# Fitting a minibinder to the mixed surface of an FMN reductase

How do you cover a patch of protein where nonpolar side chains lie among acids, lysines and exposed backbone? Burying the nonpolar groups is generally favorable, but polar groups buried along with them need partners to replace the water they lose. That is the problem at this site on an NADPH-dependent FMN reductase from Pseudomonadota, approached here with a 67-residue helical minibinder.

Target sequence: MTKILALSGSLRAASINSALLRAAARLAPPEVSVTVFLRLGDLPLFNPDYETNPPSIVTNFRSEVAEADALIIASPEYAHGVTGTIKNALDWLVSFESFANKPVAVINTSPRAYHSDAALRETLKTMAAEIVEPASIKIPLLGAKLDEDSMVSTPSVATPIREALVALCQAASLYKTSTNASFPIR

Starting binder: DEELEREIEALIAEQERTGMTREGARELFRALGSLAAIRMEEGRPYSANDQRYVDIYHQVAAFLAAQ

In silico complex, binder last:
């Protein structure tokens, strides 16, 4: 069973990004489990003073990330840059060892959100996440008036989502590749 | 942030003297991660030294993943 943890950049249930992640959970093949982390809005603002003794909600979030074989992130389609909610979650993960090298798919639901997409990708690369490009799809859904149910039943939407989940699952199988290469420390 | 950078440099120097150890790598990873989070909150462009720390962070992450 490949466990995928899904993070939405929007806390609104009506958000197209949140609906897409819920649709992905329903479209997942039998060997794949997709779970949306519902409490991103409950994470306190990142404060490095609490790194060694974080609030329980942060510990729970980190545990779910650690147990996941891969992450999938969908951010709001009209915002410039990374949303505050996603940025805050990532701040709590950058010092968390179990996040490093984790396979991540980035989903973009609007071509017009290219600034937000680029900023998120740059942040993930800085944090040593492994961006899985075949799983990091662009699905233009802005203005399509789709909800979770219609995404599942519309092949032009459902098929790319399934293919992204398969690609992410394949990358998760390779995630444990490691190297003992020399470490130049300067 | 100067204090954190001084701590990071001391940790780097120690790892160069002793070779990378699991405990030293974990300590360095945490310190570099804390500095990265502060820089990400600032939102300013990364300097050459910021990039050096990111490179070391990636190397340490790779070492720990091999454990």

Structures and binding effects alike are assessed in silico, not measured. Each variant is compared with the reference, meaning the best design up to that point, which is initially the starting binder.

## Helix 2 and the loop that follows it

Mutating binder Met40 to Tyr, in helix 2, is predicted to destabilize the complex. In the reference, the methionine lies against target Thr123 and Met127 while its backbone hydrogen bonds to target Lys87. The tyrosine variant cannot be placed reliably on the target, so its contacts are unknown. A rigid ring may fit poorly where a flexible chain can adapt.

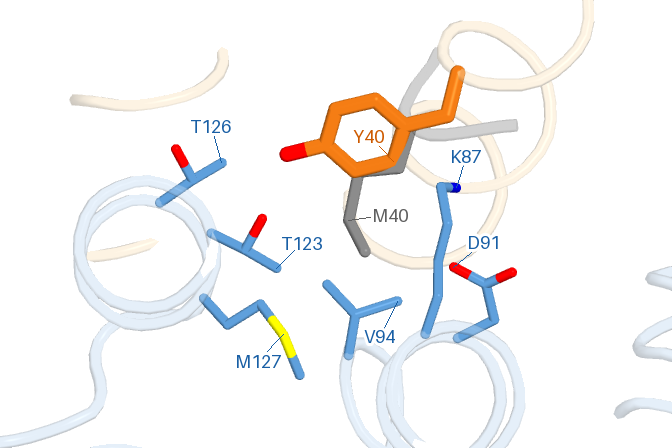
Binder Met40 to Tyr, overlaid on the earlier design's pose, with the old side chain in gray, the new one in orange and target residues, including Lys87, Thr123 and Met127, in blue. Each close-up shows one of several predicted models, with close polar atoms joined by dashes; some don't hold up in repeat predictions, and the text doesn't count them.

In the loop after helix 2, binder Tyr46 to Phe ranks better and becomes the reference. The tyrosine only grazes target Thr126, whereas phenylalanine rests against it, although binder Tyr57 loses its contact with target Ala128. The two side chains differ only by a hydroxyl, and removing it plausibly lets the ring settle against the nonpolar part of the threonine.

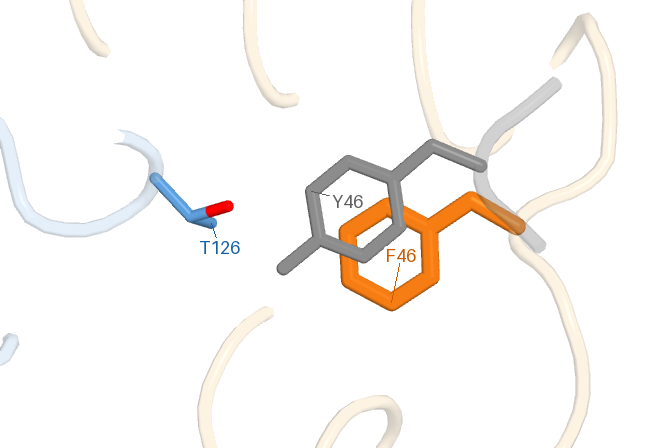
Binder Tyr46 to Phe, beside target Thr126.

Back in helix 2, binder Ala36 to Gly ranks far worse. Alanine makes only marginal contact with target Val94, and the glycine variant has no dependable bound arrangement. So light a contact hardly explains the drop alone. Glycine also makes the backbone more flexible, which probably weakens a helix that carries much of the interface.

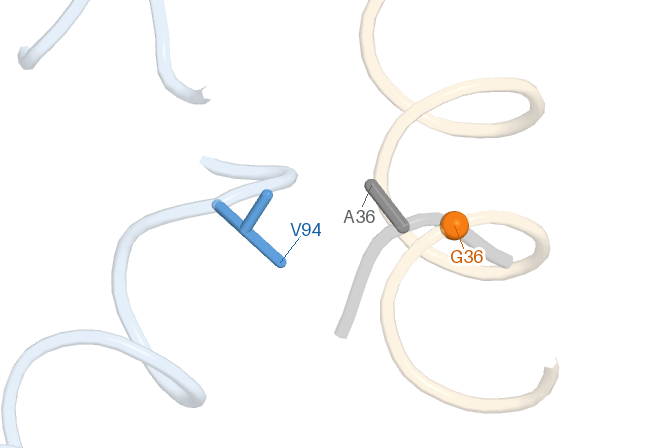
Binder Ala36 to Gly, next to target Val94.

Binder Arg22 to Met, near the start of the same helix, is predicted to destabilize the complex. The contacts do not explain this: the arginine has no consistent partner on the target, and the variant's placement is uncertain. An effect on the binder's own fold or surface charge is possible.

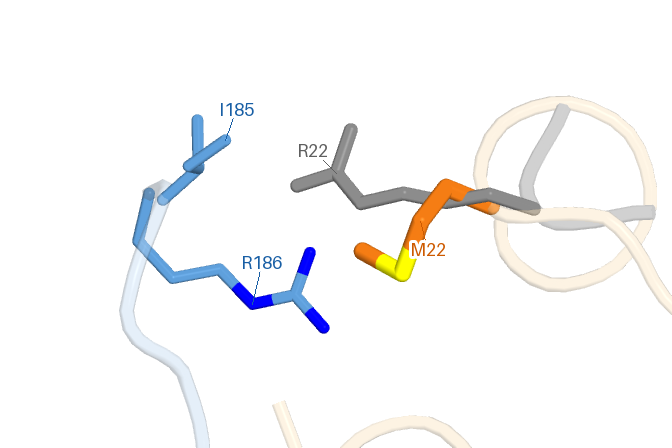
Binder Arg22 to Met, shown with target Ile185 and Arg186.

## Helix 3 over target Val94, Thr126 and Met127

With binder Tyr57 to Gln, the design ranks worse. Tyrosine does two jobs here, covering target Val94 and Met127 and hydrogen bonding to the backbone of both. The model does not settle on a position for the variant. Glutamine can form hydrogen bonds, but it probably cannot reproduce the reach or the broad nonpolar face of the ring.

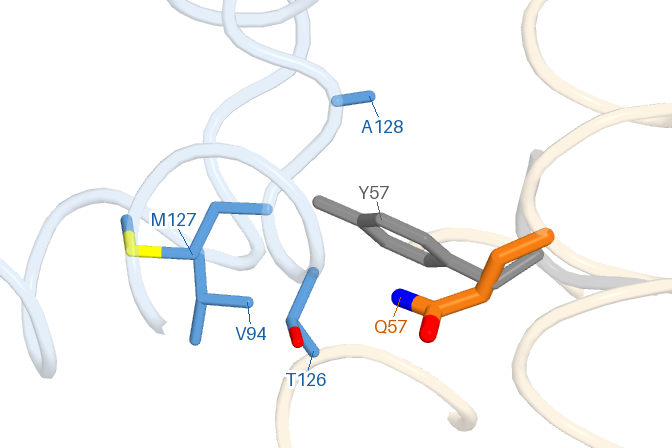
Binder Tyr57 to Gln, superimposed on the earlier design's pose, with target Val94, Thr126, Met127 and Ala128.

At the same position, Tyr57 to Glu is predicted to destabilize the complex severely. The same tyrosine contacts are given up, again with no trustworthy geometry to inspect. Glutamate is about the size of glutamine, so chemistry is the likely reason for the larger penalty. A carboxylate is costly to bury and cannot donate a hydrogen bond to a backbone carbonyl.

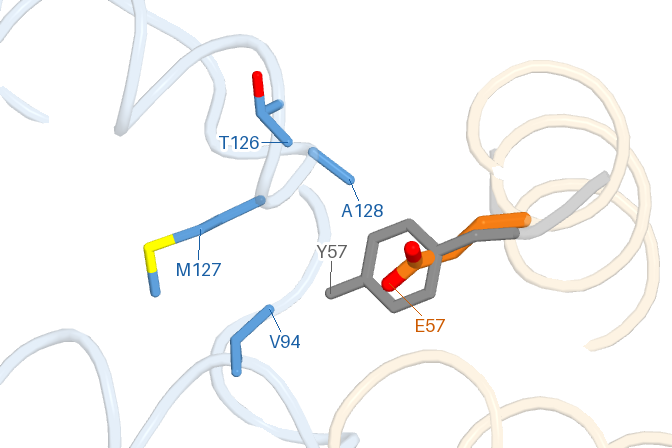
Binder Tyr57 to Glu, placed on the earlier design's pose, near target Val94 and Met127.

One turn earlier in helix 3, binder Val54 to Thr ranks far worse. Valine sits against target Thr126, while the threonine variant yields no convincing complex. The mutation roughly preserves shape but exchanges a methyl for a hydroxyl, which suggests that this spot needs a nonpolar surface even though its partner is a threonine.

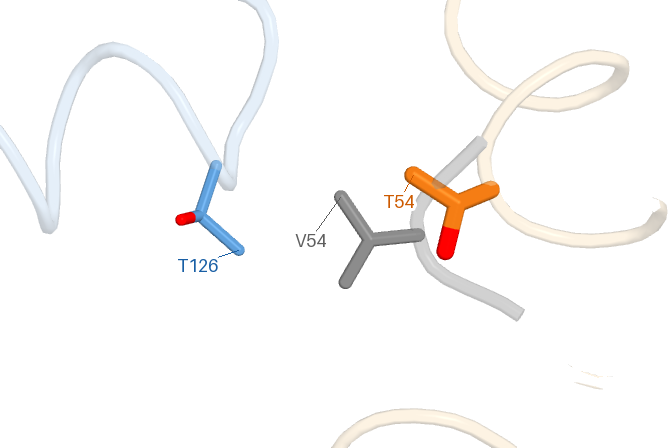
Binder Val54 to Thr, facing target Thr126.

## Around target Lys87 and Asp91, and the binder's C-terminus

A large destabilization is predicted for binder Met40 to Val. In the current reference, methionine contacts target Val94 and keeps its backbone hydrogen bond to target Lys87; where the variant would sit is unclear. Valine is hydrophobic too, but it is shorter, branches next to the backbone and is less at home in a helix. Together with the tyrosine result, this suggests that shape matters here as well as hydrophobicity.

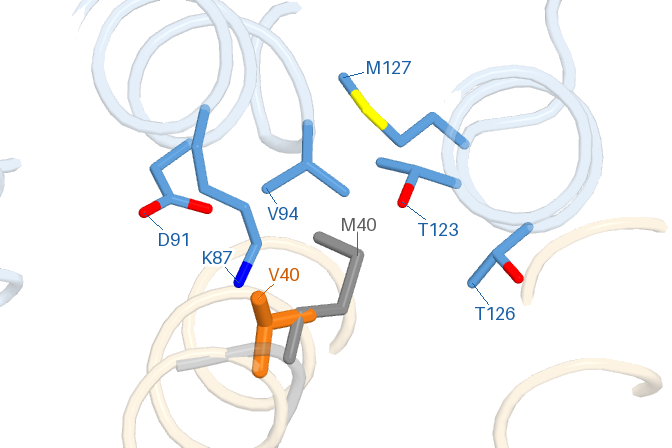
Binder Met40 to Val, overlaid on the earlier design's pose, among target Lys87, Val94, Thr123 and Met127.

Changing the binder's last residue, Gln67 to Asp, also ranks far worse. Glutamine merely brushes target Ile185, and the variant gives no reliable binding geometry, so the contacts leave the size of the effect unexplained. Extra negative charge beside the terminal carboxylate might contribute.

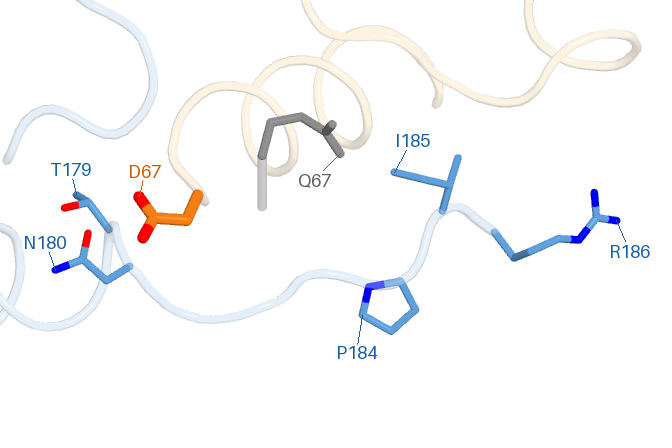
Binder Gln67 to Asp, with target Thr179, Asn180, Pro184, Ile185 and Arg186.

Binder Glu41 to Asn, late in helix 2, is predicted to stabilize the complex greatly. Glutamate lies against target Asp91, putting like charges close together. Neutral asparagine instead hydrogen bonds to target Asp91 and Lys87, a pairing that suits an amide because it can both donate and accept. Elsewhere, binder Ser34 gains a hydrogen bond to target Glu51, and binder Met20 and Ala37 meet target Ile185 and Val94, respectively. Replacing repulsion with hydrogen bonding probably helps the whole helix seat itself. Asn41 joins Phe46 in the reference.

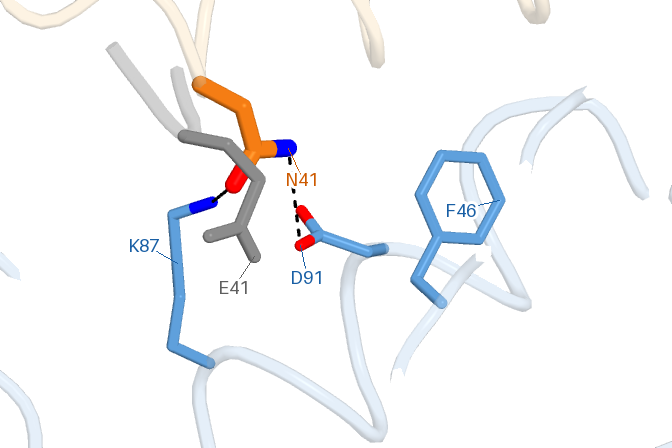
Binder Glu41 to Asn, with target Phe46, Lys87 and Asp91.

Against this reference, binder Ala65 to Arg, near the end of helix 3, ranks far worse. Alanine contacts target Asn101, whereas arginine reaches target Tyr175, lying against it and hydrogen bonding to its backbone. Binder Ile12 and Glu16 also pick up target Ile185, and binder Met40 meets target Leu90. However, the Ser34 hydrogen bond to target Glu51 disappears, and binder Ala37 and Ile38 lose target Phe46 and Pro48. The binder may be shifting in a way that trades valuable helix 2 contacts for less useful ones.

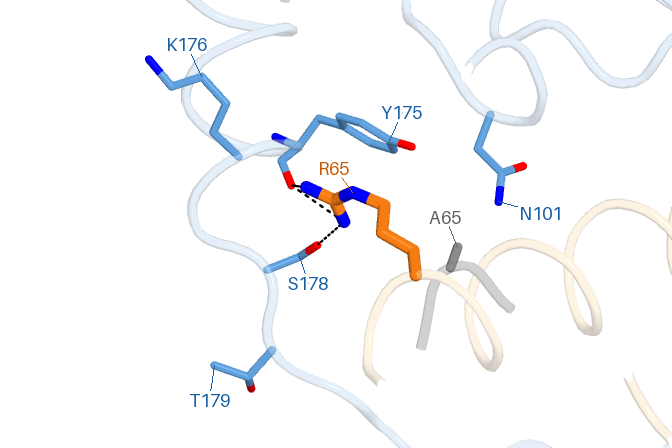
Binder Ala65 to Arg, near target Asn101, Tyr175 and Lys176.

## Helix 2 along target Val94 to Ala100

Binder Phe29 to Leu is predicted to destabilize the complex. The phenyl ring spreads across target Ser95, Phe96, Glu97 and Ala100, and leucine retains only Glu97. Binder Met20 and Ala37 also lose target Ile185 and Val94, and binder Gln59 loses a hydrogen bond to the backbone of target Arg186. Leucine keeps the position nonpolar but apparently lacks the breadth to cover this stretch.

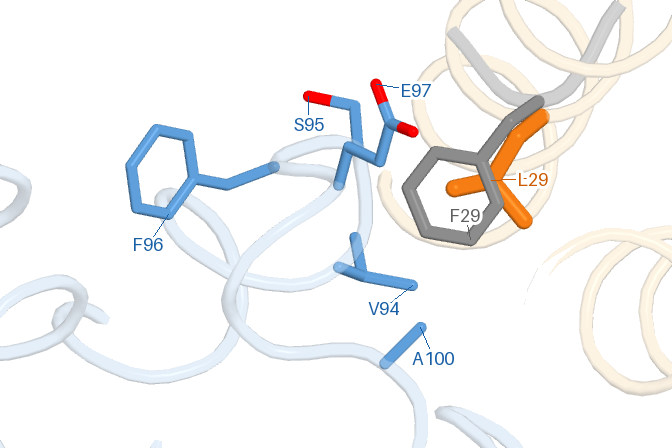
Binder Phe29 to Leu, with target Val94, Ser95, Phe96, Glu97 and Ala100.

Two turns along the helix, binder Ala36 to Ile ranks better and is carried into the reference. Isoleucine makes full contact with target Val94, which alanine hardly reaches. In exchange, binder Met40 eases away from target Val94 and Thr126, and binder Met20 from target Ile185. Since glycine ranks below alanine and isoleucine above it, the likely lesson is that there is room beside Val94 for more nonpolar bulk.

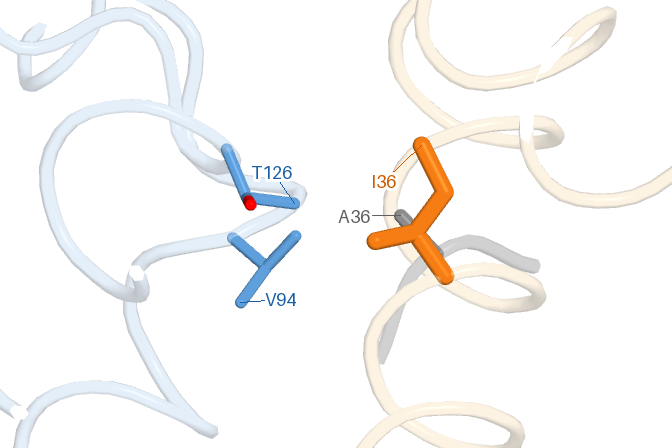
Binder Ala36 to Ile, beside target Val94 and Thr126.

## The end of helix 3 near target Asn101

With Ile36 in place, binder Ala65 to Arg ranks about the same as the reference. Alanine now only skims target Asn101, Ser178 and Thr179. Arginine contacts target Asn101 and Tyr175, and binder Met40 regains target Val94. This time no helix 2 contacts are lost, which may be why the earlier penalty is absent. The effect of a mutation can depend on the design it enters. The reference keeps Ala65.

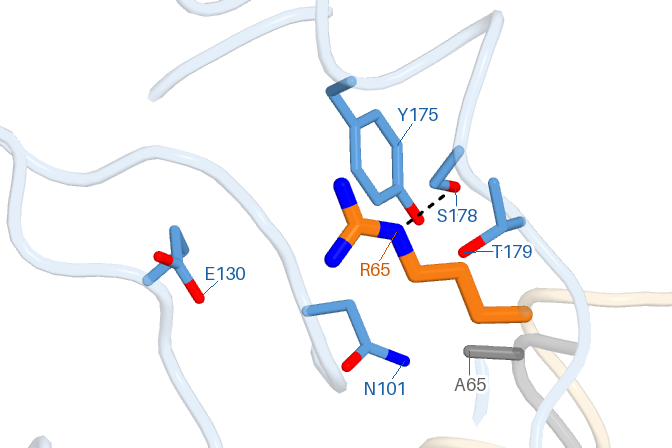
Binder Ala65 to Arg, with target Asn101, Glu130, Tyr175, Ser178 and Thr179.

Binder Ala65 to His leaves the predicted stability essentially unchanged. Like arginine, histidine replaces alanine's glancing contacts with closer ones to target Asn101 and Tyr175, and here binder Met40 regains target Thr126. Extra contact at this edge seems to offer little net benefit, and the mutation is not kept.

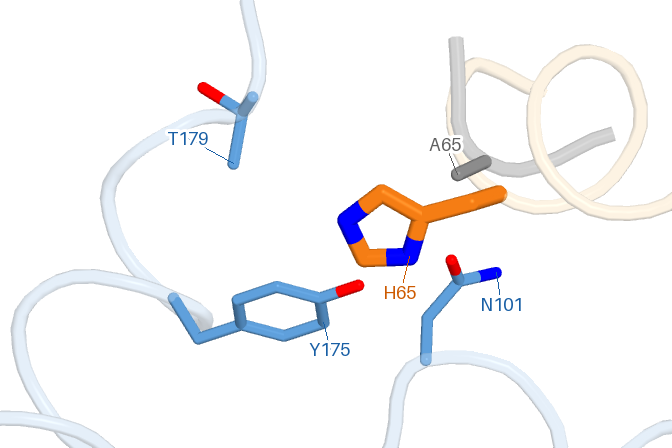
Binder Ala65 to His, near target Asn101, Tyr175 and Thr179.

## Helix 2 facing target Asp91 and Val94

Binder Met40 to His ranks far worse. In this reference, methionine is loosely surrounded by target Lys87, Asp91, Val94, Thr123, Thr126 and Met127. Histidine hydrogen bonds to Lys87 and presses against both it and Thr123. Binder Ala37 gains contact with target Asp91, but binder Ile36 and Ala37 both lose target Val94. The new hydrogen bond apparently does not repay that lost nonpolar packing. As with tyrosine and valine, a less adaptable side chain seems a poor match for this space.

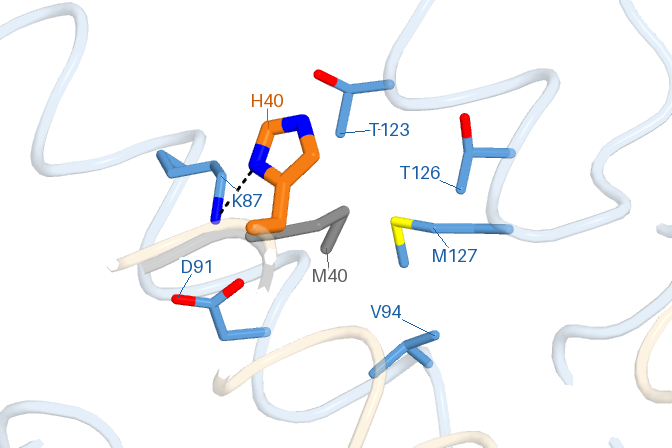
Binder Met40 to His, among target Lys87, Asp91, Val94, Thr123, Thr126 and Met127.

Binder Ala37 to Val ranks about level with the reference. Valine keeps alanine's contacts with target Phe46 and Val94 and adds target Asp91. Binder Gln15 and Met20 also reach target Ile185, and binder Met40 reaches target Val94. Any gain may be offset by valine's lower helix propensity or by placing a methyl beside a carboxylate. Ala37 stays.

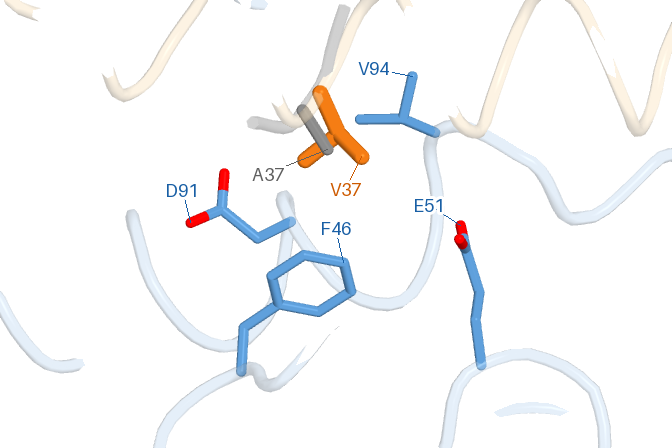
Binder Ala37 to Val, with target Phe46, Glu51, Asp91 and Val94.

## The interface as a whole

The best design of the series combines Ala36 to Ile, Glu41 to Asn and Tyr46 to Phe. It ranks far better than the start, and its interface is predicted with confidence.

Final binder: DEELEREIEALIAEQERTGMTREGARELFRALGSLIAIRMNEGRPFSANDQRYVDIYHQVAAFLAAQ

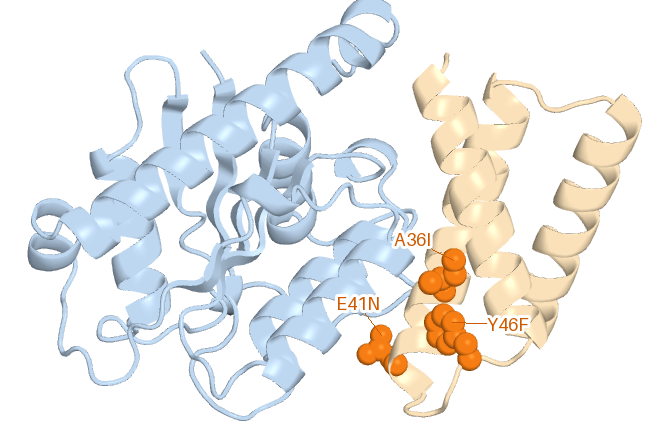
The whole final complex, with the target in pale blue, the binder in pale orange and the side chains that differ from the start as orange spheres.

The predictions favor nonpolar cover for target Val94, Thr126 and Met127. Binder Ile36 and Ala37 meet Val94, binder Phe46 and Val54 meet Thr126, and binder Tyr57 combines aromatic packing with hydrogen bonds to the backbone of Val94 and Met127. A broad aromatic ring is preferred at binder position 29, and flexible methionine outranks every alternative tried at position 40. Opposite target Asp91, the preference is for a neutral amide, and binder Asn41 keeps that hydrogen bond in the final model.

Other modelled contacts are untested by mutation. Binder Arg26 forms a salt bridge with target Glu97, which binder Leu64 also touches, and binder Ile38 lies against target Pro48. Binder His58 hydrogen bonds to the backbone of target Lys125 and Thr126, and the backbone of binder Ala61 to target Asn101.

On the binder, the predictions argue against acids at positions 41, 57 and 67, glycine at 36, a hydroxyl at 54, and methionine in place of Arg22. Alanine is enough at 37 and 65, where the larger side chains tried add contacts without improving the rank. Above all, they favor keeping helix 2 seated across target Phe46, Pro48 and Val94, with no negative charge facing Asp91.